The target is a PqqD family protein from an unclassified Sphingomonas, or possibly one domain of that protein, and the starting design is an 85-residue minibinder.

Target sequence: MTITDDMMISQTGNALSTEIDGEAVLIGLETGRYFGLDSIGTEIWRRIEQPCRLDRLCTDLAEAFEGDPAMITAETRAFLALLVERDLARAA

Starting binder sequence: MSVEEKILERIKELAKYREKAEKYIEERGNKILDARASVLQKPPEGEFGSLYEAPGSKKLSEEELEEVLKELEEILEKIEKEEKQ

Structure prediction before any mutation:
């Protein structure tokens, strides 16, 4: 499934979420498997605790972090696709 | 029922208390999360945001799984006692 700019991205609630030293650790409720996020992934995770448009999320991240906005957008999409694949996030 | 299945069952019970469970897991996290997170590998440099999954490359031993189960059961017992008070 391709995530498009007008989709709302949010956490599914299918995991318990904790943080160790600013990095999130997720425990999936369907399988009990653990997932780790780095500091930037954790920031993205926090920003989708409530539904957020993909284009707005990417714009906000490009303003918050140093780097090429196009690269930030592309990598954010790839990261979100991984979260959706594991049923940790939804795009609708 | 395997230890892994018991762990999943306890996690589902803890999810009923969501915020409180997340807090206590975080507080005891080094025992629970480090046992499972010790197999987590950091992503390659240069990526913007990374997700990695354990135990993708290494399984926990039966002994490590039993420790995780015990910690989860202790958290659940603590929460249940607090809910009765």
């Amino acid at each position: 499934m391709t995530i498009t700019d007008d989709m709302m991205i949010s956490q599914t609630g299918n995991a318990l979420s904790t943080e160790i030293d600013g990095e999130a650790v997720l425990i999936g409720l369907e399988t009990g498997r653990y997932f780790g996020l780095d500091s930037i992934g954790t920031e993205i995770w926090r920003r989708i605790e409530q539904p957020c448009r993909l284009d707005r999320l990417c714009t906000d991240l490009a303003e918050a972090f140093e780097g090429d906005p196009a690269m930030i957008t592309a990598e954010t999409r790839a990261f979100l696709a991984l979260l959706v694949e594991r049923d940790l996030a939804r795009a609708a | 029922m395997s230890v892994e299945e018991k762990i999943l069952e306890r996690i589902k019970e803890l999810a009923k208390y969501r915020e409180k469970a997340e807090k206590y897991i975080e507080e005891r996290g080094n025992k629970i999360l480090d046992a499972r997170a010790s197999v987590l590998q950091k992503p390659p440099e240069g990526e913007f945001g990374s997700l990695y999954e354990a135990p993708g490359s290494k399984k926990l031993s039966e002994e490590e799984l039993e420790e995780v189960l015990k910690e989860l059961e202790e958290i659940l017992e603590k929460i249940e006692k607090e809910e009765k008070q």

All the structures and outcomes here come from computation, so each effect is a prediction that no experiment has confirmed.

The binder lays a short strand, Ser50 to Glu53, along a strand of the target, and backbone hydrogen bonds join this segment and Ala54 to target Asp38, Gly36 and Tyr34. Just ahead of it, binder Phe48 nestles among target Ile40, Ile44, Leu61, Phe65 and Ile72. Binder Leu51 meets a hydrophobic patch around target Phe35 and Leu37, while binder Glu53 forms salt bridges with target Arg33 and Arg86. The binder's three helices cover neighbouring surface that includes target Leu16, Ile20, Ile27 and Leu29. Each mutant is compared with the baseline, the best design up to that point.

The first edit, E47Y, in the loop before the binder's strand, is predicted to improve binding. Glu47 only grazes target Glu75, whereas tyrosine rests against both Glu75 and Met71. Replacing a negative charge near an acidic residue with a broad, neutral ring plausibly helps. The pose also shifts, however: the binder's first helix gains contacts with target Leu16 and Ser17 and gives up others with Ile27, Leu29 and Thr31, so the benefit may not be purely local. This mutant becomes the baseline.

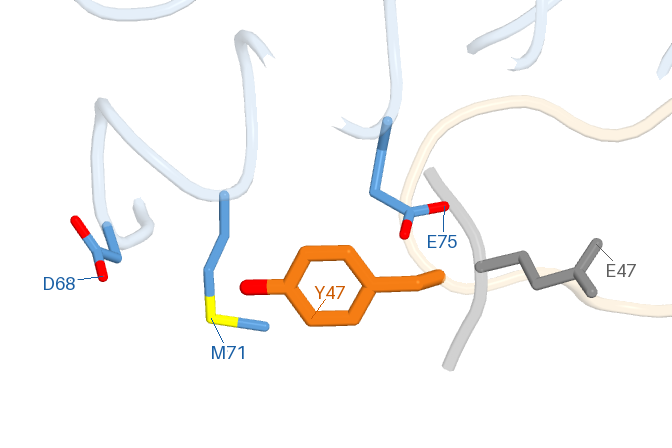
E47Y beside target Asp68, Met71 and Glu75, with the old side chain in gray, the new one in orange and target residues in blue. In every panel, a dashed line is a polar contact in that particular model; the text counts only contacts that most of the models share.

K58R, in the loop after the strand, leaves predicted binding about the same. Lysine and arginine both merely brush target Thr31 and Gly32. The charge is conserved and the larger head group finds no new partner, so Lys58 stays.

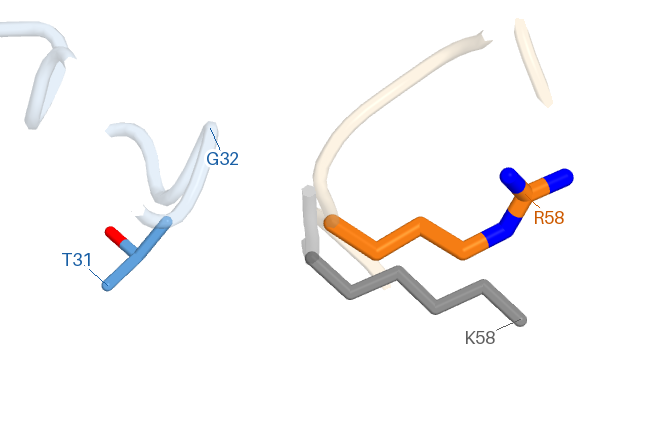
K58R near target Thr31 and Gly32.

With P43R, the modelled interface deteriorates. Binder Pro43 lies in a loop against target Leu37 and Asp38, and the arginine mutant cannot be placed reliably on the target, so its contacts are unknown. A long, charged side chain may fit poorly here, even with an aspartate nearby. The edit is dropped.

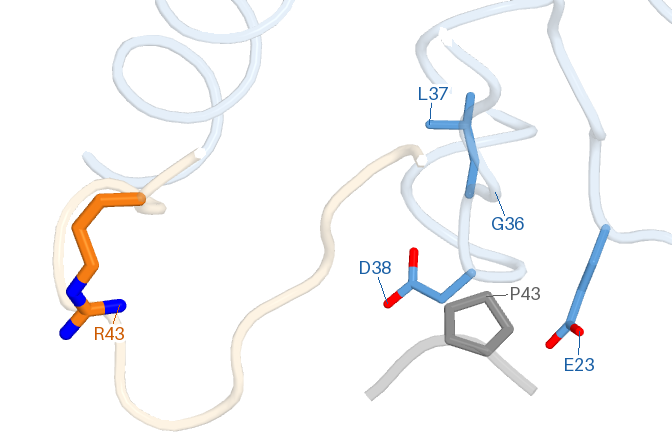
P43R, laid onto the earlier pose, with target Glu23, Gly36, Leu37 and Asp38.

S50D, at the start of the binder's strand, is expected to hurt. Ser50 hydrogen bonds to target Asp38 through both its backbone and its side chain, and the mutant again yields no dependable pose. Aspartate normally cannot donate a hydrogen bond as a hydroxyl does, and it would set one negative charge beside another, a likely reason for the loss. Serine is retained.

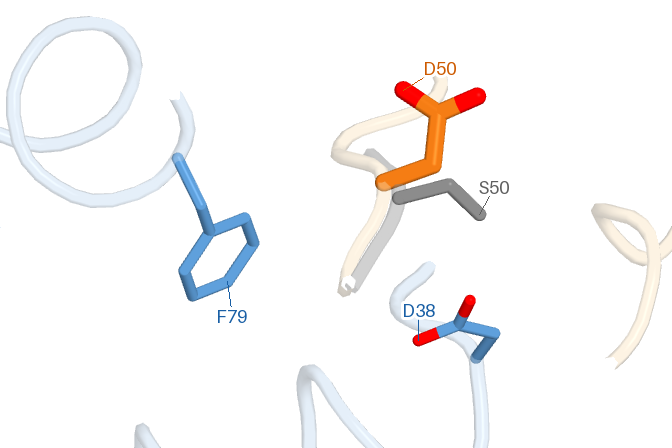
S50D with target Asp38 and Phe79.

When R36F is introduced in the third helix, the modelled interaction gets stronger. Binder Arg36 lies against target Tyr34 and hydrogen bonds to it and to the backbone of Gly32. Phenylalanine gives up those bonds but keeps the contact with Tyr34. An aromatic ring may suit this surface better than a charged group that must shed water to approach it. R36F joins E47Y in the baseline.

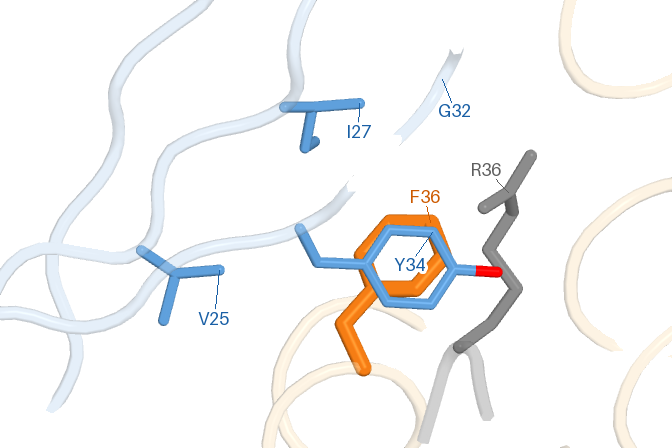
R36F among target Val25, Ile27, Gly32 and Tyr34.

P43I makes no appreciable difference to the modelled interface. In the current baseline, binder Pro43 has no consistent partner. Isoleucine touches target Glu23, Gly36, Leu37 and Asp38, and its backbone hydrogen bonds to Glu23, but binder Val39 loses contact with target Tyr34, so gains and losses may cancel. Proline stays, although this result suggests that the trouble with arginine goes beyond simply removing the proline ring.

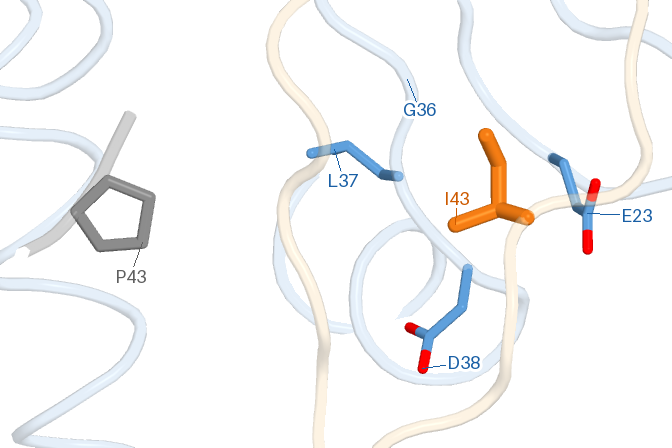
P43I with target Glu23, Gly36, Leu37 and Asp38, the old binder laid onto the new pose.

In the second helix, E22Q is predicted to impair binding. Binder Glu22 by now makes no lasting contact, while glutamine hydrogen bonds to the backbone and side chain of target Ser17. Binder Ile11 also reaches target Leu29, and binder Tyr52 gains hydrogen bonds to target Glu23 and Leu37. These additions do not explain the decline, and they show that more contacts need not mean a better design. The baseline keeps glutamate.

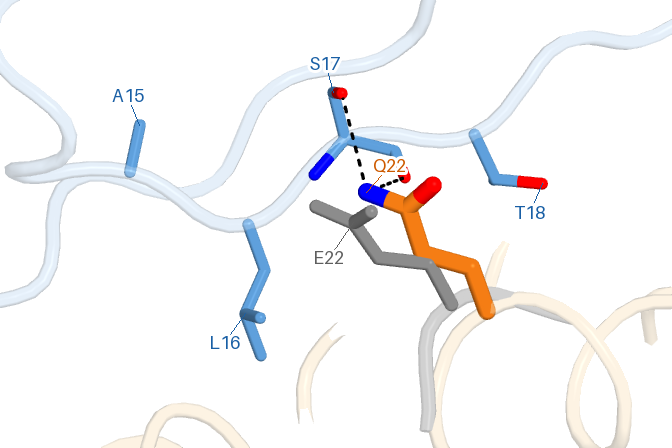
E22Q beside target Ala15, Leu16, Ser17 and Thr18.

The loop edit K42R is expected neither to help nor to hurt. Binder Lys42 just reaches target Glu23, whereas arginine forms salt bridges with Glu23 and Asp21. The charges are complementary, but surface ion pairs compete with water and often yield little net benefit, which may be the case here. The edit is not adopted.

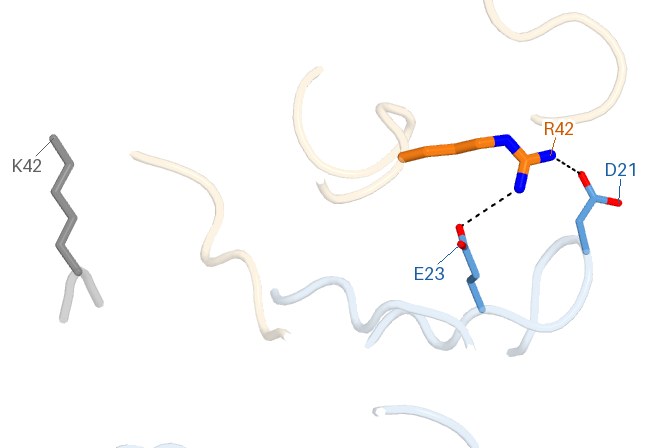
K42R with target Asp21 and Glu23, the old binder laid onto the new pose.

For E53M, in the binder's strand, the modelled interaction is essentially unchanged. Glutamate forms salt bridges with target Arg33 and Arg86 and touches Phe35, while methionine lies against the same residues without a charge. Elsewhere, binder Pro43 gains target Glu23 and binder Leu51 gains Leu82, as binder Val39 loses Tyr34. Nonpolar contact seems able to stand in for the ion pairs, but it offers no advantage, and Glu53 remains.

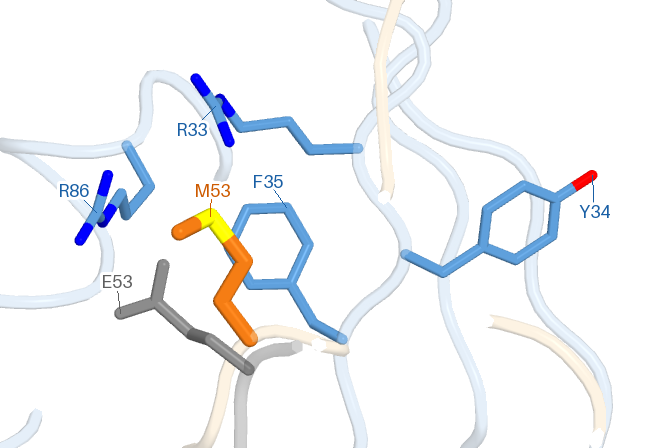
E53M with target Arg33, Tyr34, Phe35 and Arg86.

A35V, in the third helix, is predicted to improve binding greatly. Binder Ala35 has no regular contact with the target, and valine only skims target Tyr34. Binder Pro43 gains contact with target Glu23, while the salt bridge from binder Glu53 to target Arg86 disappears. Such modest changes do not account for so large an effect, though the extra bulk might steady the helix beside Phe36. The baseline now carries E47Y, R36F and A35V.

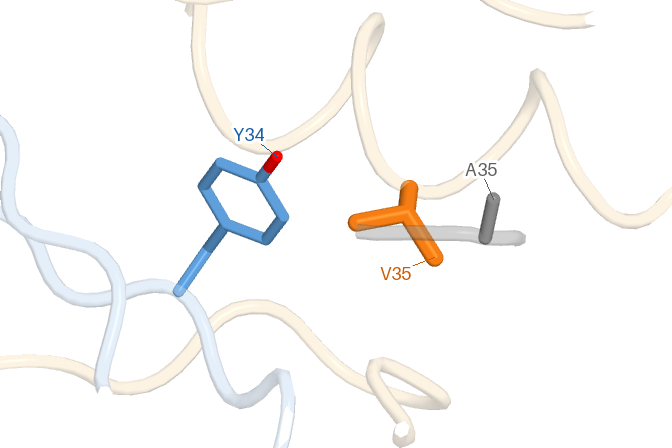
A35V near target Tyr34, the old binder laid onto the new pose.

With the charge reversal E4K in the first helix, the modelled interface deteriorates sharply. Binder Glu4 rests on target Leu29, whereas lysine touches Ile27 and hydrogen bonds to the Leu29 backbone. Binder Lys59 loses its own bond to that backbone, binder Lys12 loses its bond to the backbone of target Glu19, and binder Pro43 parts from target Leu37. The new lysine may compete with Lys59 and unsettle the helix. The mutant is discarded.

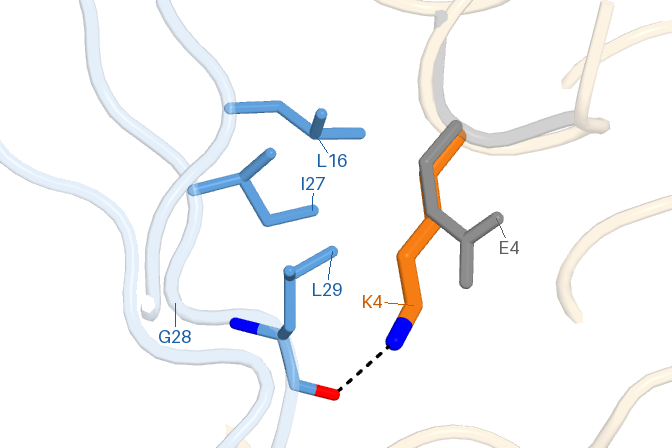
E4K with target Leu16, Ile27, Gly28 and Leu29.

L51I, in the strand, has little effect on predicted binding. Both side chains contact target Phe35 and Leu37, with isoleucine reaching Phe79 and Leu82 in place of Arg86. This hydrophobic patch appears to accept either shape, and leucine is kept.

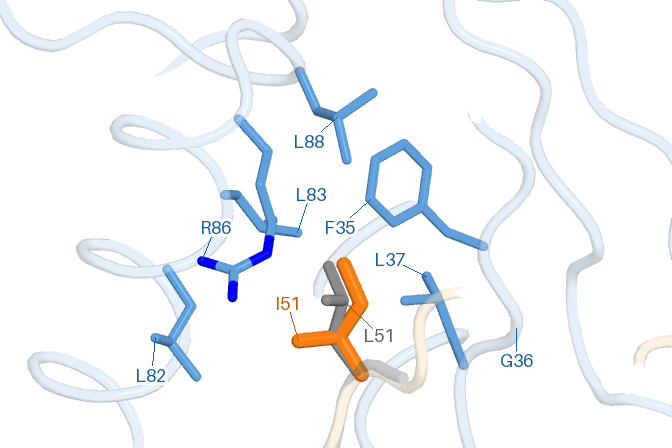
L51I among target Phe35, Gly36, Leu37, Leu82, Leu83, Arg86 and Leu88.

S57N, in the loop after the strand, is expected to hurt badly. Binder Ser57 sits against target Arg33 and Tyr34 and hydrogen bonds to the Tyr34 backbone, but asparagine holds none of these contacts. The pose shifts, with binder Glu4, Glu5 and Leu8 losing contacts at target Leu29 and Leu16 as binder Ile11 and Ala15 move onto that surface. The larger amide probably cannot fit where the hydroxyl does, and serine stays.

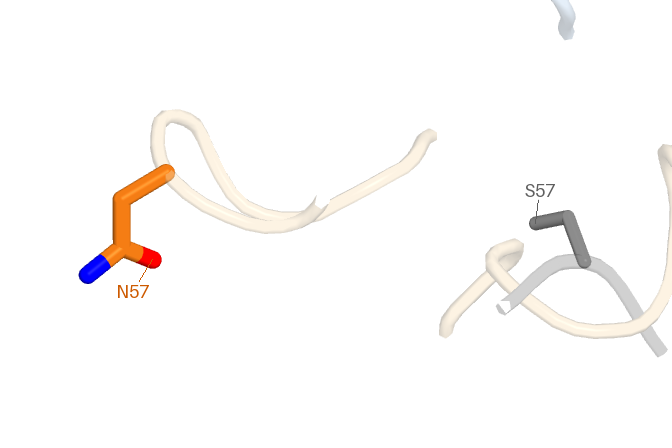
S57N, with the old binder laid onto the new pose and no target residue close enough to be drawn.

I7R, in the first helix, makes the modelled interaction much weaker. Binder Ile7 has only glancing contact with target Tyr34, while arginine hydrogen bonds to Tyr34 and the Gly32 backbone. The pose moves: binder Leu33 and Phe36 gain hydrophobic contacts, but binder Glu4, Glu5 and Leu8 again lose their hold on target Leu29 and Leu16. Arginine at position 36 made the same bonds and also fared worse than a nonpolar residue, which suggests that this surface disfavors the charged group. Ile7 is retained.

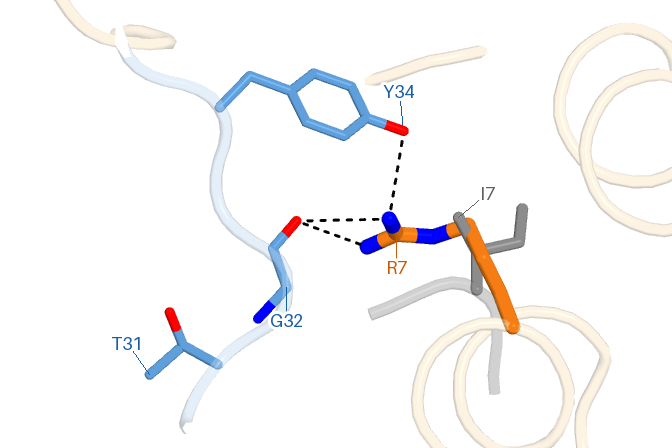
I7R with target Thr31, Gly32 and Tyr34, the old binder laid onto the new pose.

Next door, L8V is predicted to impair binding severely. Binder Leu8 spans target Leu16, Ser17, Thr18 and Ile27. The shorter valine no longer reaches Ser17, and binder Lys12 loses its hydrogen bond to the backbone of target Glu19. Valine probably fills the space less well, and its branching close to the backbone is less suited to a helix. The baseline is unchanged.

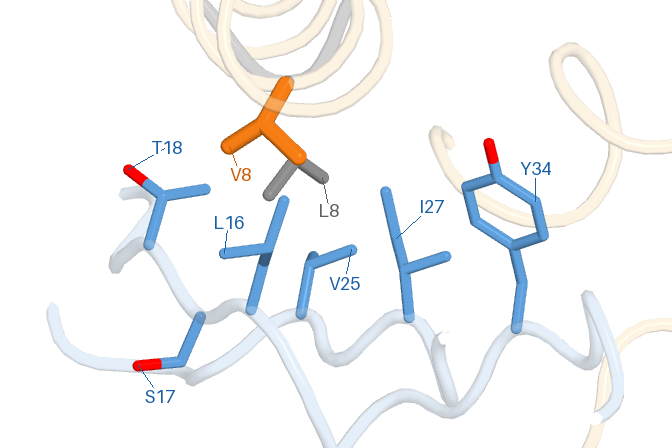
L8V among target Leu16, Ser17, Thr18, Val25, Ile27 and Tyr34.

With R18M, in the second helix, the modelled interface deteriorates markedly. Binder Arg18 lightly touches target Ile20 and Asp21, and methionine has no persistent partner. Binder Val35 gains contact with target Tyr34, and binder Glu53 recovers its salt bridge to target Arg86. The contacts leave the drop unexplained, although a lost attraction to the acidic region around Asp21 could contribute. Arginine stays.

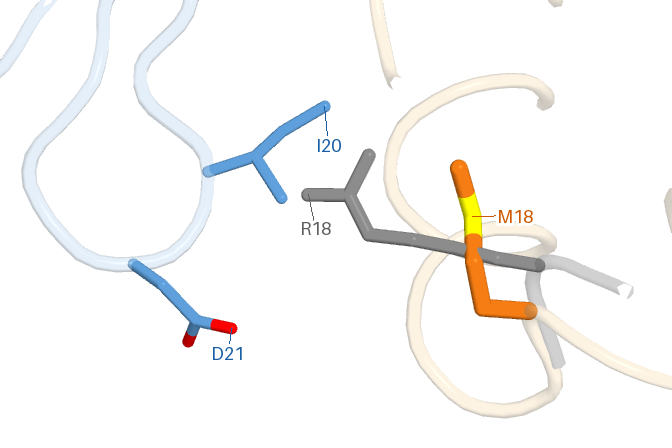
R18M near target Ile20 and Asp21.

The best design overall combines A35V, R36F and E47Y. It is predicted to bind far better than the starting design, and its interface is modelled with confidence.

Final binder sequence: MSVEEKILERIKELAKYREKAEKYIEERGNKILDVFASVLQKPPEGYFGSLYEAPGSKKLSEEELEEVLKELEEILEKIEKEEKQ

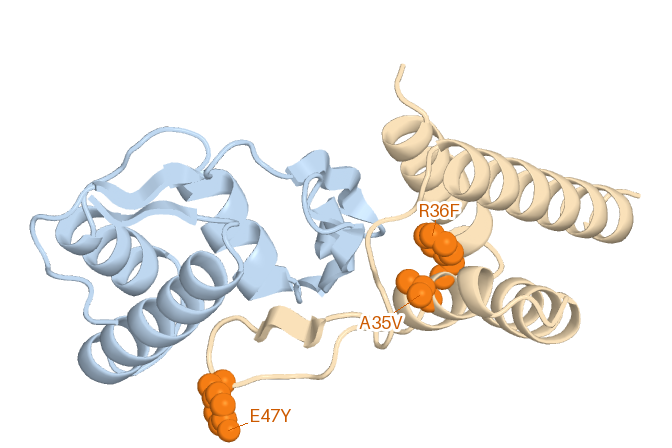
The final complex, with the target in pale blue, the binder in pale orange and the side chains that differ from the start as orange spheres.

Against this target, the predictions favor a binder that pairs its backbone with target Tyr34, Gly36 and Asp38, with small hydroxyl side chains at binder positions 50 and 57 on either side. Phe48 occupies the hydrophobic pocket around target Ile40 and Phe65, although no mutant tests it. Position 51 takes leucine or isoleucine, position 53 takes glutamate or methionine, and position 47 does better with tyrosine than with glutamate beside target Glu75. Near target Tyr34, the predictions favor nonpolar Ile7, Val35 and Phe36, while Leu8 seats the first helix against target Leu16 and Ile27. Glu4, Arg18 and Glu22 are best left in place, even though their direct contacts are sparse or absent.

The changes to avoid are an acid facing target Asp38 at position 50, arginine at 7, 36 or 43, lysine at 4, a bulkier residue at 57 and a shorter one at 8. Added hydrogen bonds or salt bridges are not enough to raise predicted affinity here, especially when the first helix loses its seat in the process.